Client: The target is AlkB homolog 7: MGWEWLLRARGSSGGRVSWGWGQGAIHGFRETEIAQWSEESREILQRVRDEAFPPGMSQLSLVHVLDLDKSGYIKPHIDSVKFCGCTIAGLSLLSSSVMRLVSEQNPEDWMDLLLPRRSLYILRGPARYEFTHEILKDEESFFDGQKIPRERRISVICRNLPILPAPT

The starting nanobody, numbered sequentially, is: QVQLQESGGGLVQAGGSLRLSCAASGSISSLKYVGWYRQAPGKEREQVAGIFLDGNTAYADSVKGRFTISRDNDTVYLQMNSLKPEDTAVYYCAAVESLFSSPTDEFDYWGQGTQVTVSS

In silico complex, binder last:
């Protein structure tokens, strides 16, 4: 499965993928949010959604696409609770990377996940709400003592609706 | 730059109806989420309803079954039926251009607010 099929998707904004740069938690990247996908992309995304979301769960059709260059990384963060529900499902493409999860309450409580090329990860429960997650920069990118070189990474992230509107 | 303008507020008796509108100075289709918030005097601002670009909606429990959020190309609406005195508040619309880029839950744009007063 080549990543180019993802880039043929068209957004609702008129048929071009619009990319943003230089956001707070994410460095060395482009990103976009796409609702309209080619038929081939929709089939792959549907397999992701079937794995991650129980039947009947209301899902966002907007899909987050991140294109992280080899110098890029993602700082520790927790995804929006206002716009995103209890389940985050990410398809990690092109290269291997290391995701680190760290408990906000007990920073000594942490773990690293190897994300091979074409892997699916799903964040729920404490991993979704109580642990920050990050993509390690190249200098820190090791798993079980082995170097996992950072290369270009594309991630495709599906989310469900928040269960209740978040209070502010 | 987008500016949001609310309209349709006013005074209504309990059990009555009002329809609020949120118009954008730019294209509302560029906005991935539009929400209605309200704030009564001395209370914290609370989310009432929201609509995503794909048409999915969310409602606070206190308004489910009474309020309906909808949109057309230019405007987001809040139809408020069976109004109660506790619905009295200033109602604001708020919007974001991107759902996933911000590490915070901040909105890019807020309207000025429209007063809704429900008399008993």

Consultant: All structures and binding outcomes here are computed predictions, with no experimental measurement behind them.

Client: Does mutating the binder's valine 96 to isoleucine and glutamate 97 to tyrosine gain binding?

Consultant: No, it is predicted to lose binding. Ile96 rests against target Phe83, as valine does, while Tyr97 trades a glancing contact with target Glu33 for packing against target Arg16. These contacts don't explain the loss. The starting design remains the reference, meaning the best so far.

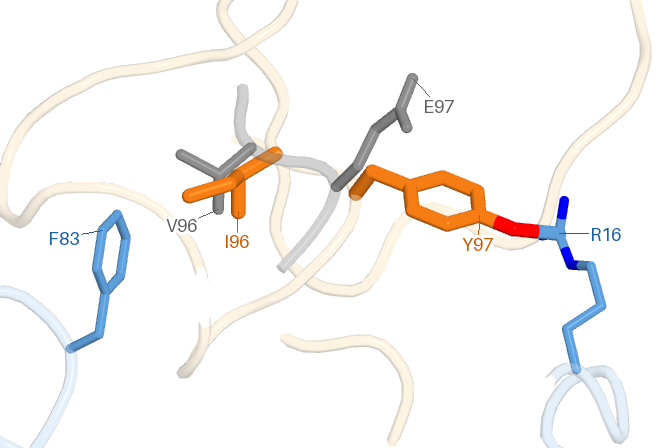
Valine 96 to isoleucine and glutamate 97 to tyrosine, with old side chains gray, new ones orange, and target Arg16 and Phe83 blue. Each close-up shows one of several predicted models, with close polar atoms joined by dashes; the description keeps to bonds found in a majority of the models.

Client: Is the binder tighter or looser with alanine 58 to valine and proline 103 to phenylalanine?

Consultant: Much tighter, by prediction. In CDR2, Ala58 has no stable contact, whereas Val58 reaches target Leu161, Pro162 and Leu164. In CDR3, Pro103 only grazes target Ala25, whereas Phe103 lies against target Ile26 and His77. Both plausibly bury more nonpolar surface, though their contributions can't be separated. This design becomes the reference.

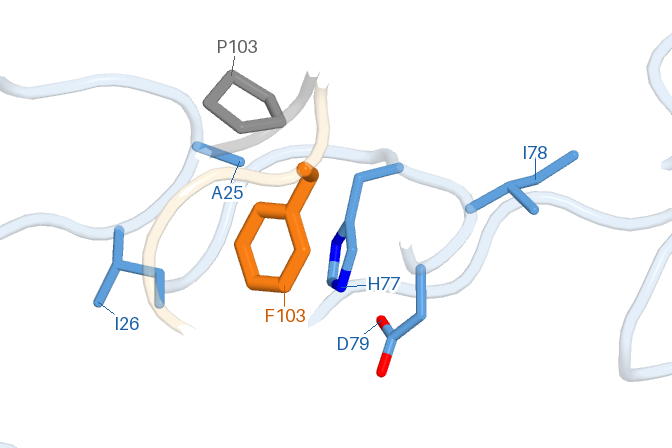
Proline 103 to phenylalanine, near target Ala25, Ile26 and His77.

Client: Would valine 96 to methionine with leucine 99 to valine be a downgrade?

Consultant: Yes, a predicted downgrade. Both positions still touch target Phe83, and residue 99 keeps its backbone hydrogen bond to target Glu33. Despite new contacts elsewhere, binder Asp105 loses packing on target Ser80 and hydrogen bonds to target Val81 and Lys82, suggesting that the loop sits less well.

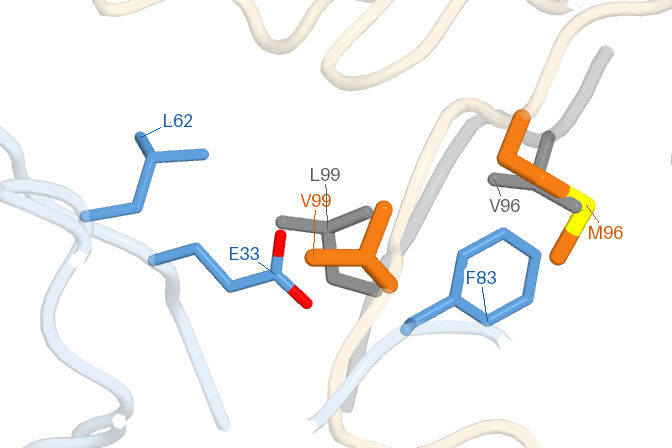
Valine 96 to methionine and leucine 99 to valine, with target Glu33, Leu62 and Phe83.

Client: How do asparagine 56 to tyrosine and valine 58 to alanine affect the binder?

Consultant: This design probably underperforms the reference by a wide margin. Tyr56 packs against target Leu60, Ser61 and Leu161 but lacks asparagine's hydrogen bond to the backbone of target Gln59. Ala58 keeps target Leu164 while losing Leu161 and Pro162. Either loss could matter.

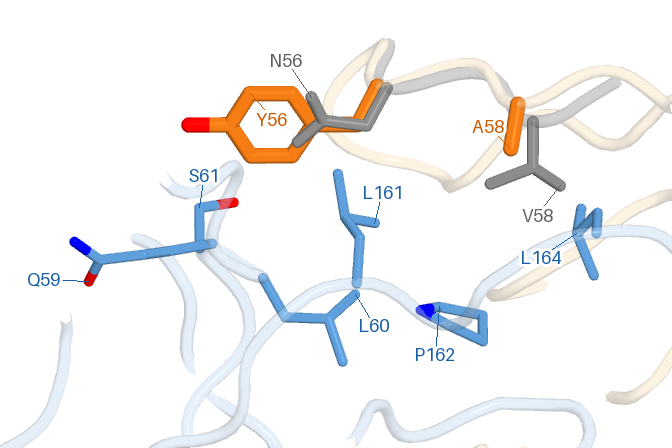
Asparagine 56 to tyrosine and valine 58 to alanine, with target Gln59, Ser61, Leu161 and Leu164.

Client: Do phenylalanine 52 to glycine and phenylalanine 100 to leucine hurt or help?

Consultant: They hurt predicted binding badly. In the reference, Phe52 covers target Leu60, Leu161 and Pro162, and Phe100 meets target Glu33, Leu60, His64, Cys84 and Arg159. The mutant can't be placed reliably on the target, so lost aromatic packing is only a likely explanation.

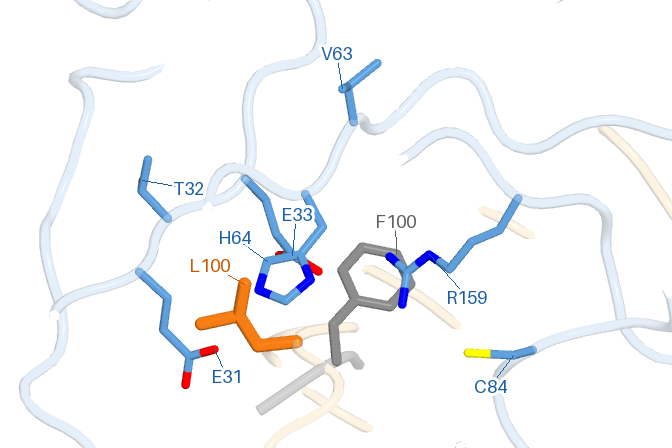
Phenylalanine 100 to leucine, with target Glu33, His64, Cys84 and Arg159.

Client: Does the binder hold on more tightly with aspartate 54 to alanine and serine 98 to arginine?

Consultant: Seemingly yes, in the model. Ser98 hydrogen-bonds to target Glu33; the longer, positive Arg98 instead forms a salt bridge with target Glu31 and bonds to the backbone of target Trp21. Ala54 gives up aspartate's hydrogen bonds to target Ser61 and touches target Leu62, while binder Asn56 takes over bonding to that serine. Together these apparently outweigh losses at binder Phe100 and Asp105, and both mutations join the reference.

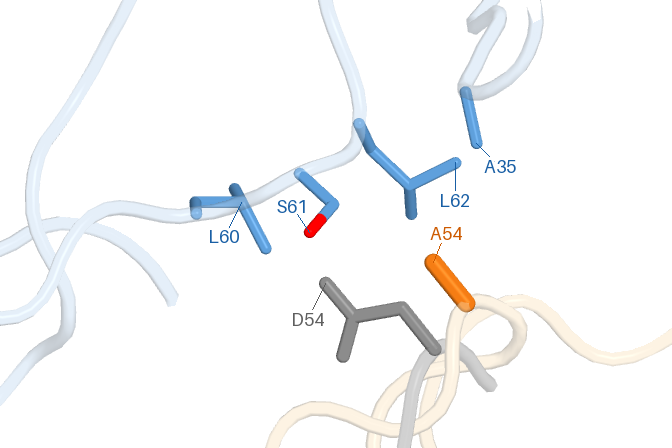
Aspartate 54 to alanine, beside target Ser61 and Leu62.

Client: Is there a gain in binding from serine 101 to glycine and glutamate 106 to aspartate?

Consultant: No, the predicted effect is neutral. Gly101 loses serine's hydrogen bond to target Glu31, but binder Phe100 regains a backbone bond to target Glu33, perhaps compensating. Residue 106 makes no lasting contact in either form. Neither mutation is kept.

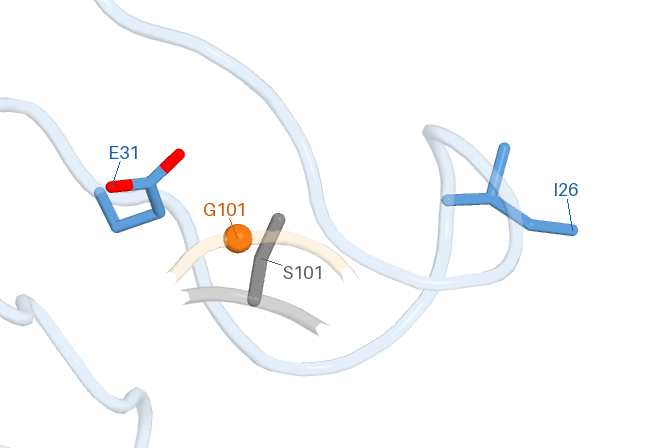
Serine 101 to glycine, with target Ile26 and Glu31.

Client: Do tyrosine 33 to glycine and phenylalanine 100 to aspartate make a tighter or looser binder?

Consultant: Far looser, as modelled. Gly33 loses tyrosine's packing against target Phe83. Asp100 replaces a ring lying against target Glu33, His64 and Arg159 with a negative charge near target Glu31, which also loses its hydrogen bond from binder Ser101. Repulsion probably compounds the lost packing.

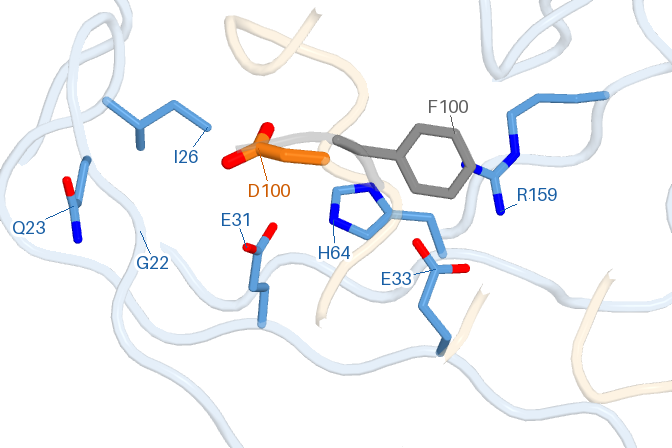
Phenylalanine 100 to aspartate, with target Glu31, Glu33, His64 and Arg159.

Client: Should we consider asparagine 56 to aspartate with valine 96 to proline a downgrade?

Consultant: No, a predicted upgrade. Asp56 keeps the hydrogen bonds to target Ser61 and the packing on target Leu60 and Leu161; it also packs against that serine but drops the bond to target Gln59. Pro96 touches target Phe83 like valine, while binder Asp105 loses some contacts. Proline may steady the loop, but the contacts offer no clear explanation. Both mutations enter the reference.

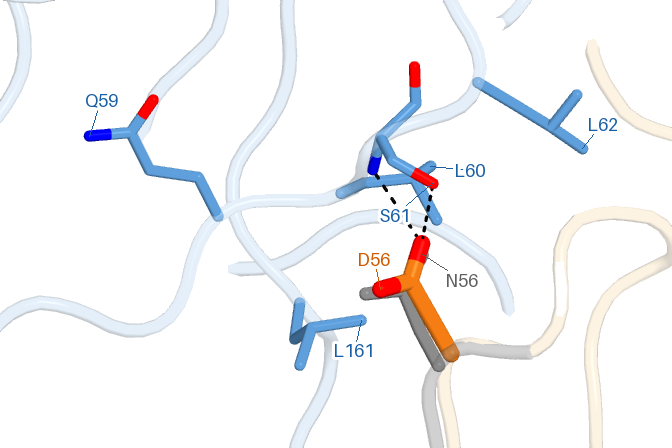
Asparagine 56 to aspartate, with target Gln59, Leu60, Ser61 and Leu161.

Client: How does a design with leucine 99 to tyrosine and phenylalanine 103 to tryptophan compare?

Consultant: It probably falls short of the reference. Tyr99 keeps leucine's contact with target Phe83. Phe103 fits against target Ala25, Ile26, His77 and Asp79, whereas Trp103 retains only His77 of these and adds target Lys75. The larger ring may not fit the same spot.

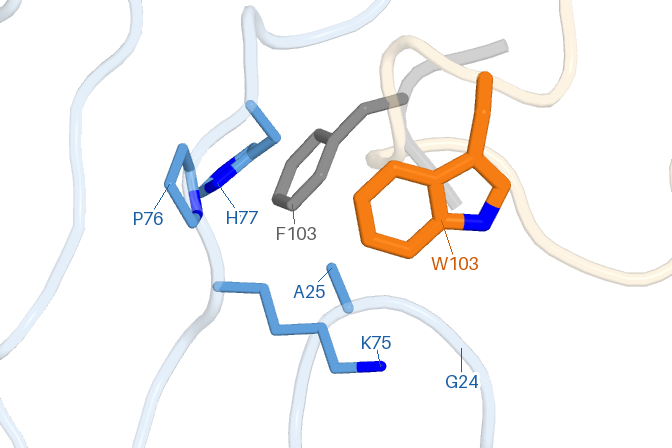
Phenylalanine 103 to tryptophan, with the old binder overlaid on the new pose near target Ala25, Lys75 and His77.

Client: Do alanine 54 to tyrosine and phenylalanine 100 to arginine help or hurt?

Consultant: They hurt, the prediction says. Tyr54 keeps target Leu62 and adds Ala35. Arg100 holds target His64 but loses the ring's packing on Glu33, Leu60 and Arg159. The salt bridge from binder Lys32 to target Glu33 also goes. Even with glutamates nearby, a positive charge seems a poor substitute for that ring.

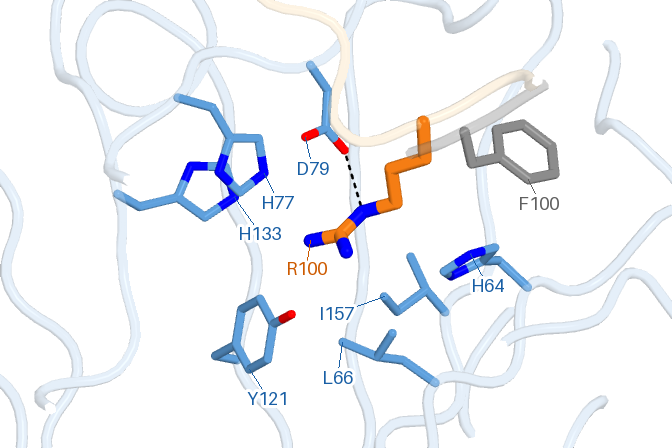
Phenylalanine 100 to arginine, with target His64, His77 and Asp79.

Client: Does the grip tighten with valine 58 to methionine and leucine 99 to phenylalanine?

Consultant: Seemingly not; the computed grip loosens greatly. Phe99 keeps target Phe83 and adds Glu33 and Leu62. Met58 keeps target Pro162 and Leu164, but both it and binder Asp56 lose target Leu161. Compact valine may suit that patch better, although the bulkier residue 99 could also be responsible.

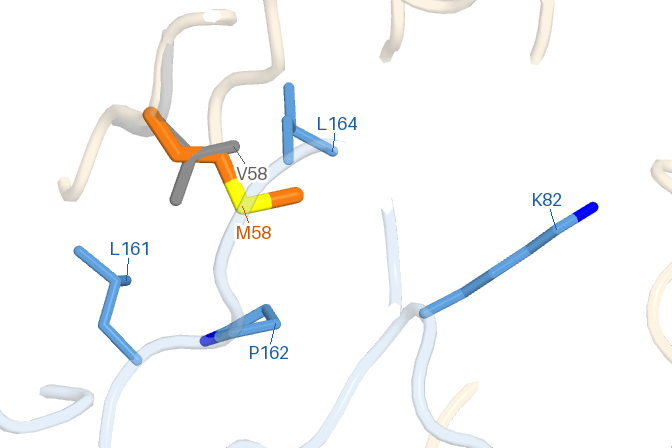
Valine 58 to methionine, with target Leu161, Pro162 and Leu164.

Client: Would leucine 53 to phenylalanine with aspartate 56 to threonine count as a gain?

Consultant: No, it is expected to lose binding. Leu53 only brushes target Leu62, while Phe53 packs against it and target Glu33. However, Thr56 bonds to target Ser61 without aspartate's additional bond to its backbone, and both Thr56 and binder Phe52 lose target Leu161. The added packing apparently doesn't repay these losses.

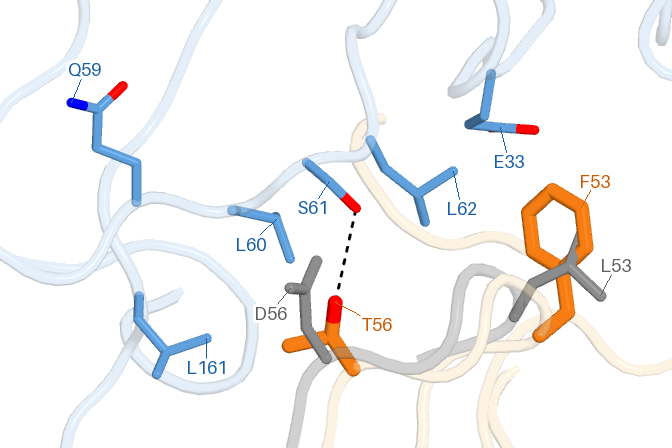
Leucine 53 to phenylalanine and aspartate 56 to threonine, with target Glu33, Ser61, Leu62 and Leu161.

Client: Is binding tighter or looser after tyrosine 33 to arginine and serine 101 to glutamine?

Consultant: Much looser, by prediction. Arg33 still touches target Phe83. Gln101 exchanges serine's bond to target Glu31 for a backbone bond to target Glu33 and packing on target Arg159. Binder Lys32 loses its salt bridge, binder Phe52 leaves target Leu62, and binder Leu99 leaves target Phe83, suggesting a disturbance across the interface.

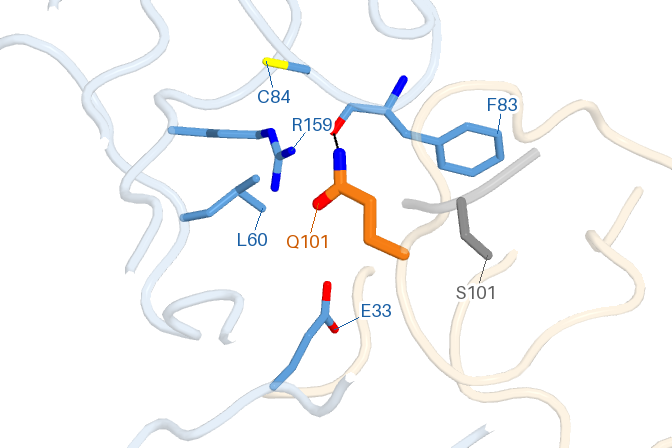
Serine 101 to glutamine, with the old binder overlaid on the new pose near target Glu33, Phe83 and Arg159.

Client: Is phenylalanine 52 to tryptophan with aspartate 105 to leucine a step down?

Consultant: Yes, a modelled downgrade. Trp52 meets the same target residues as phenylalanine: Leu60, Leu62, Phe83, Leu161 and Pro162. Leu105 preserves the backbone hydrogen bond to target Lys82. The contacts leave this result unexplained.

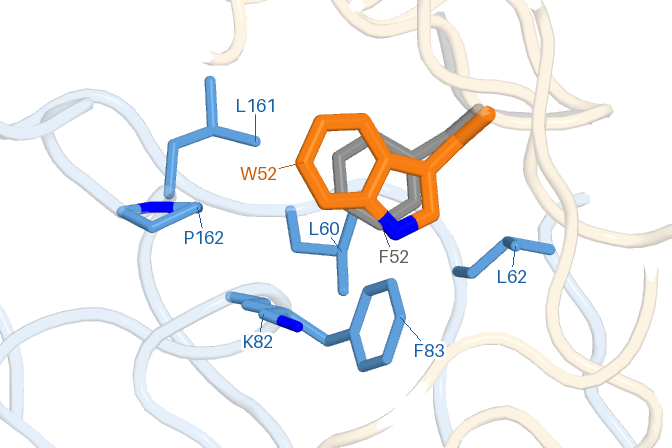
Phenylalanine 52 to tryptophan, among target Leu60, Leu62, Phe83, Leu161 and Pro162.

Client: How does the binder fare with phenylalanine 52 to glutamine and phenylalanine 100 to leucine?

Consultant: It probably falls far below the reference. Of the ring's hydrophobic partners, polar Gln52 retains only target Leu60. Leu100 gains backbone hydrogen bonds to target Glu33 and His64 but loses target Leu60 and Arg159. The new bonds seem unable to replace broad aromatic packing.

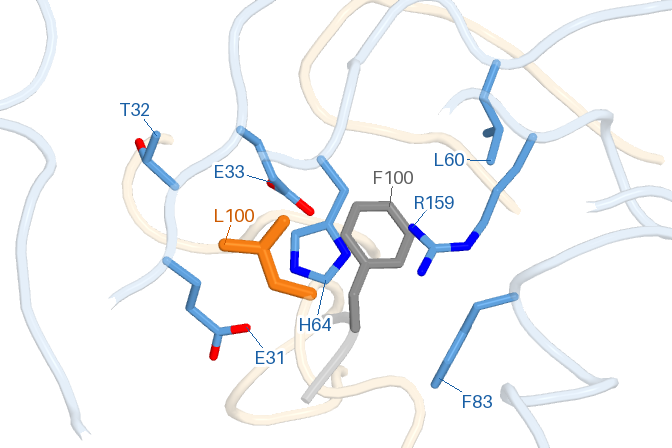
Phenylalanine 100 to leucine, with target Glu33, Leu60, His64 and Arg159.

Client: Which design is best overall?

Consultant: The one carrying Ala54, Asp56, Val58, Pro96, Arg98 and Phe103. It has a confidently modelled interface and is predicted to bind far better than the start: QVQLQESGGGLVQAGGSLRLSCAASGSISSLKYVGWYRQAPGKEREQVAGIFLAGDTVYADSVKGRFTISRDNDTVYLQMNSLKPEDTAVYYCAAPERLFSSFTDEFDYWGQGTQVTVSS

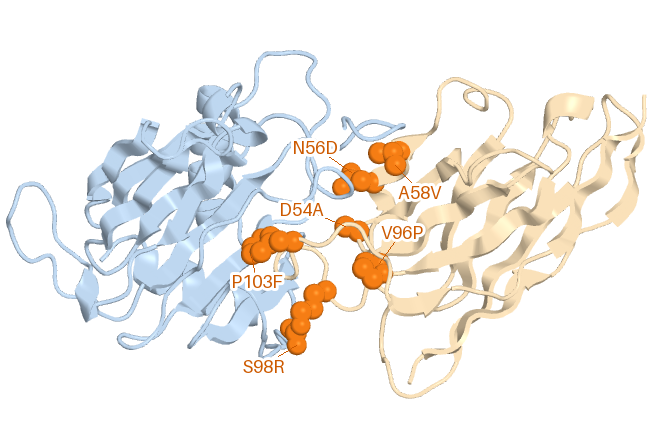
The final complex, with the target pale blue, the binder pale orange, and side chains that differ from the start as orange spheres.

Client: What does this target want from a binder?

Consultant: The predictions favor phenylalanine at three binder positions: 52 on the hydrophobic patch around target Leu60 and Leu161, 100 against target His64 and Arg159, and 103 against target Ile26 and His77. They also favor a compact Val58 beside target Leu161, Pro162 and Leu164, with binder Tyr33, Pro96, Leu99 and Phe107 surrounding target Phe83.

For polar contacts, they favor binder Lys32 and Arg98 pairing with target Glu33 and Glu31 respectively, and binder Asp56, near a small Ala54, hydrogen-bonding to target Ser61.

They disfavor designs that remove the rings at binder positions 33, 52 or 100, put either charge at 100, enlarge 52 or 103 to tryptophan, or replace Val58 or Leu99. Because the mutations come in pairs, each single-position preference remains an inference.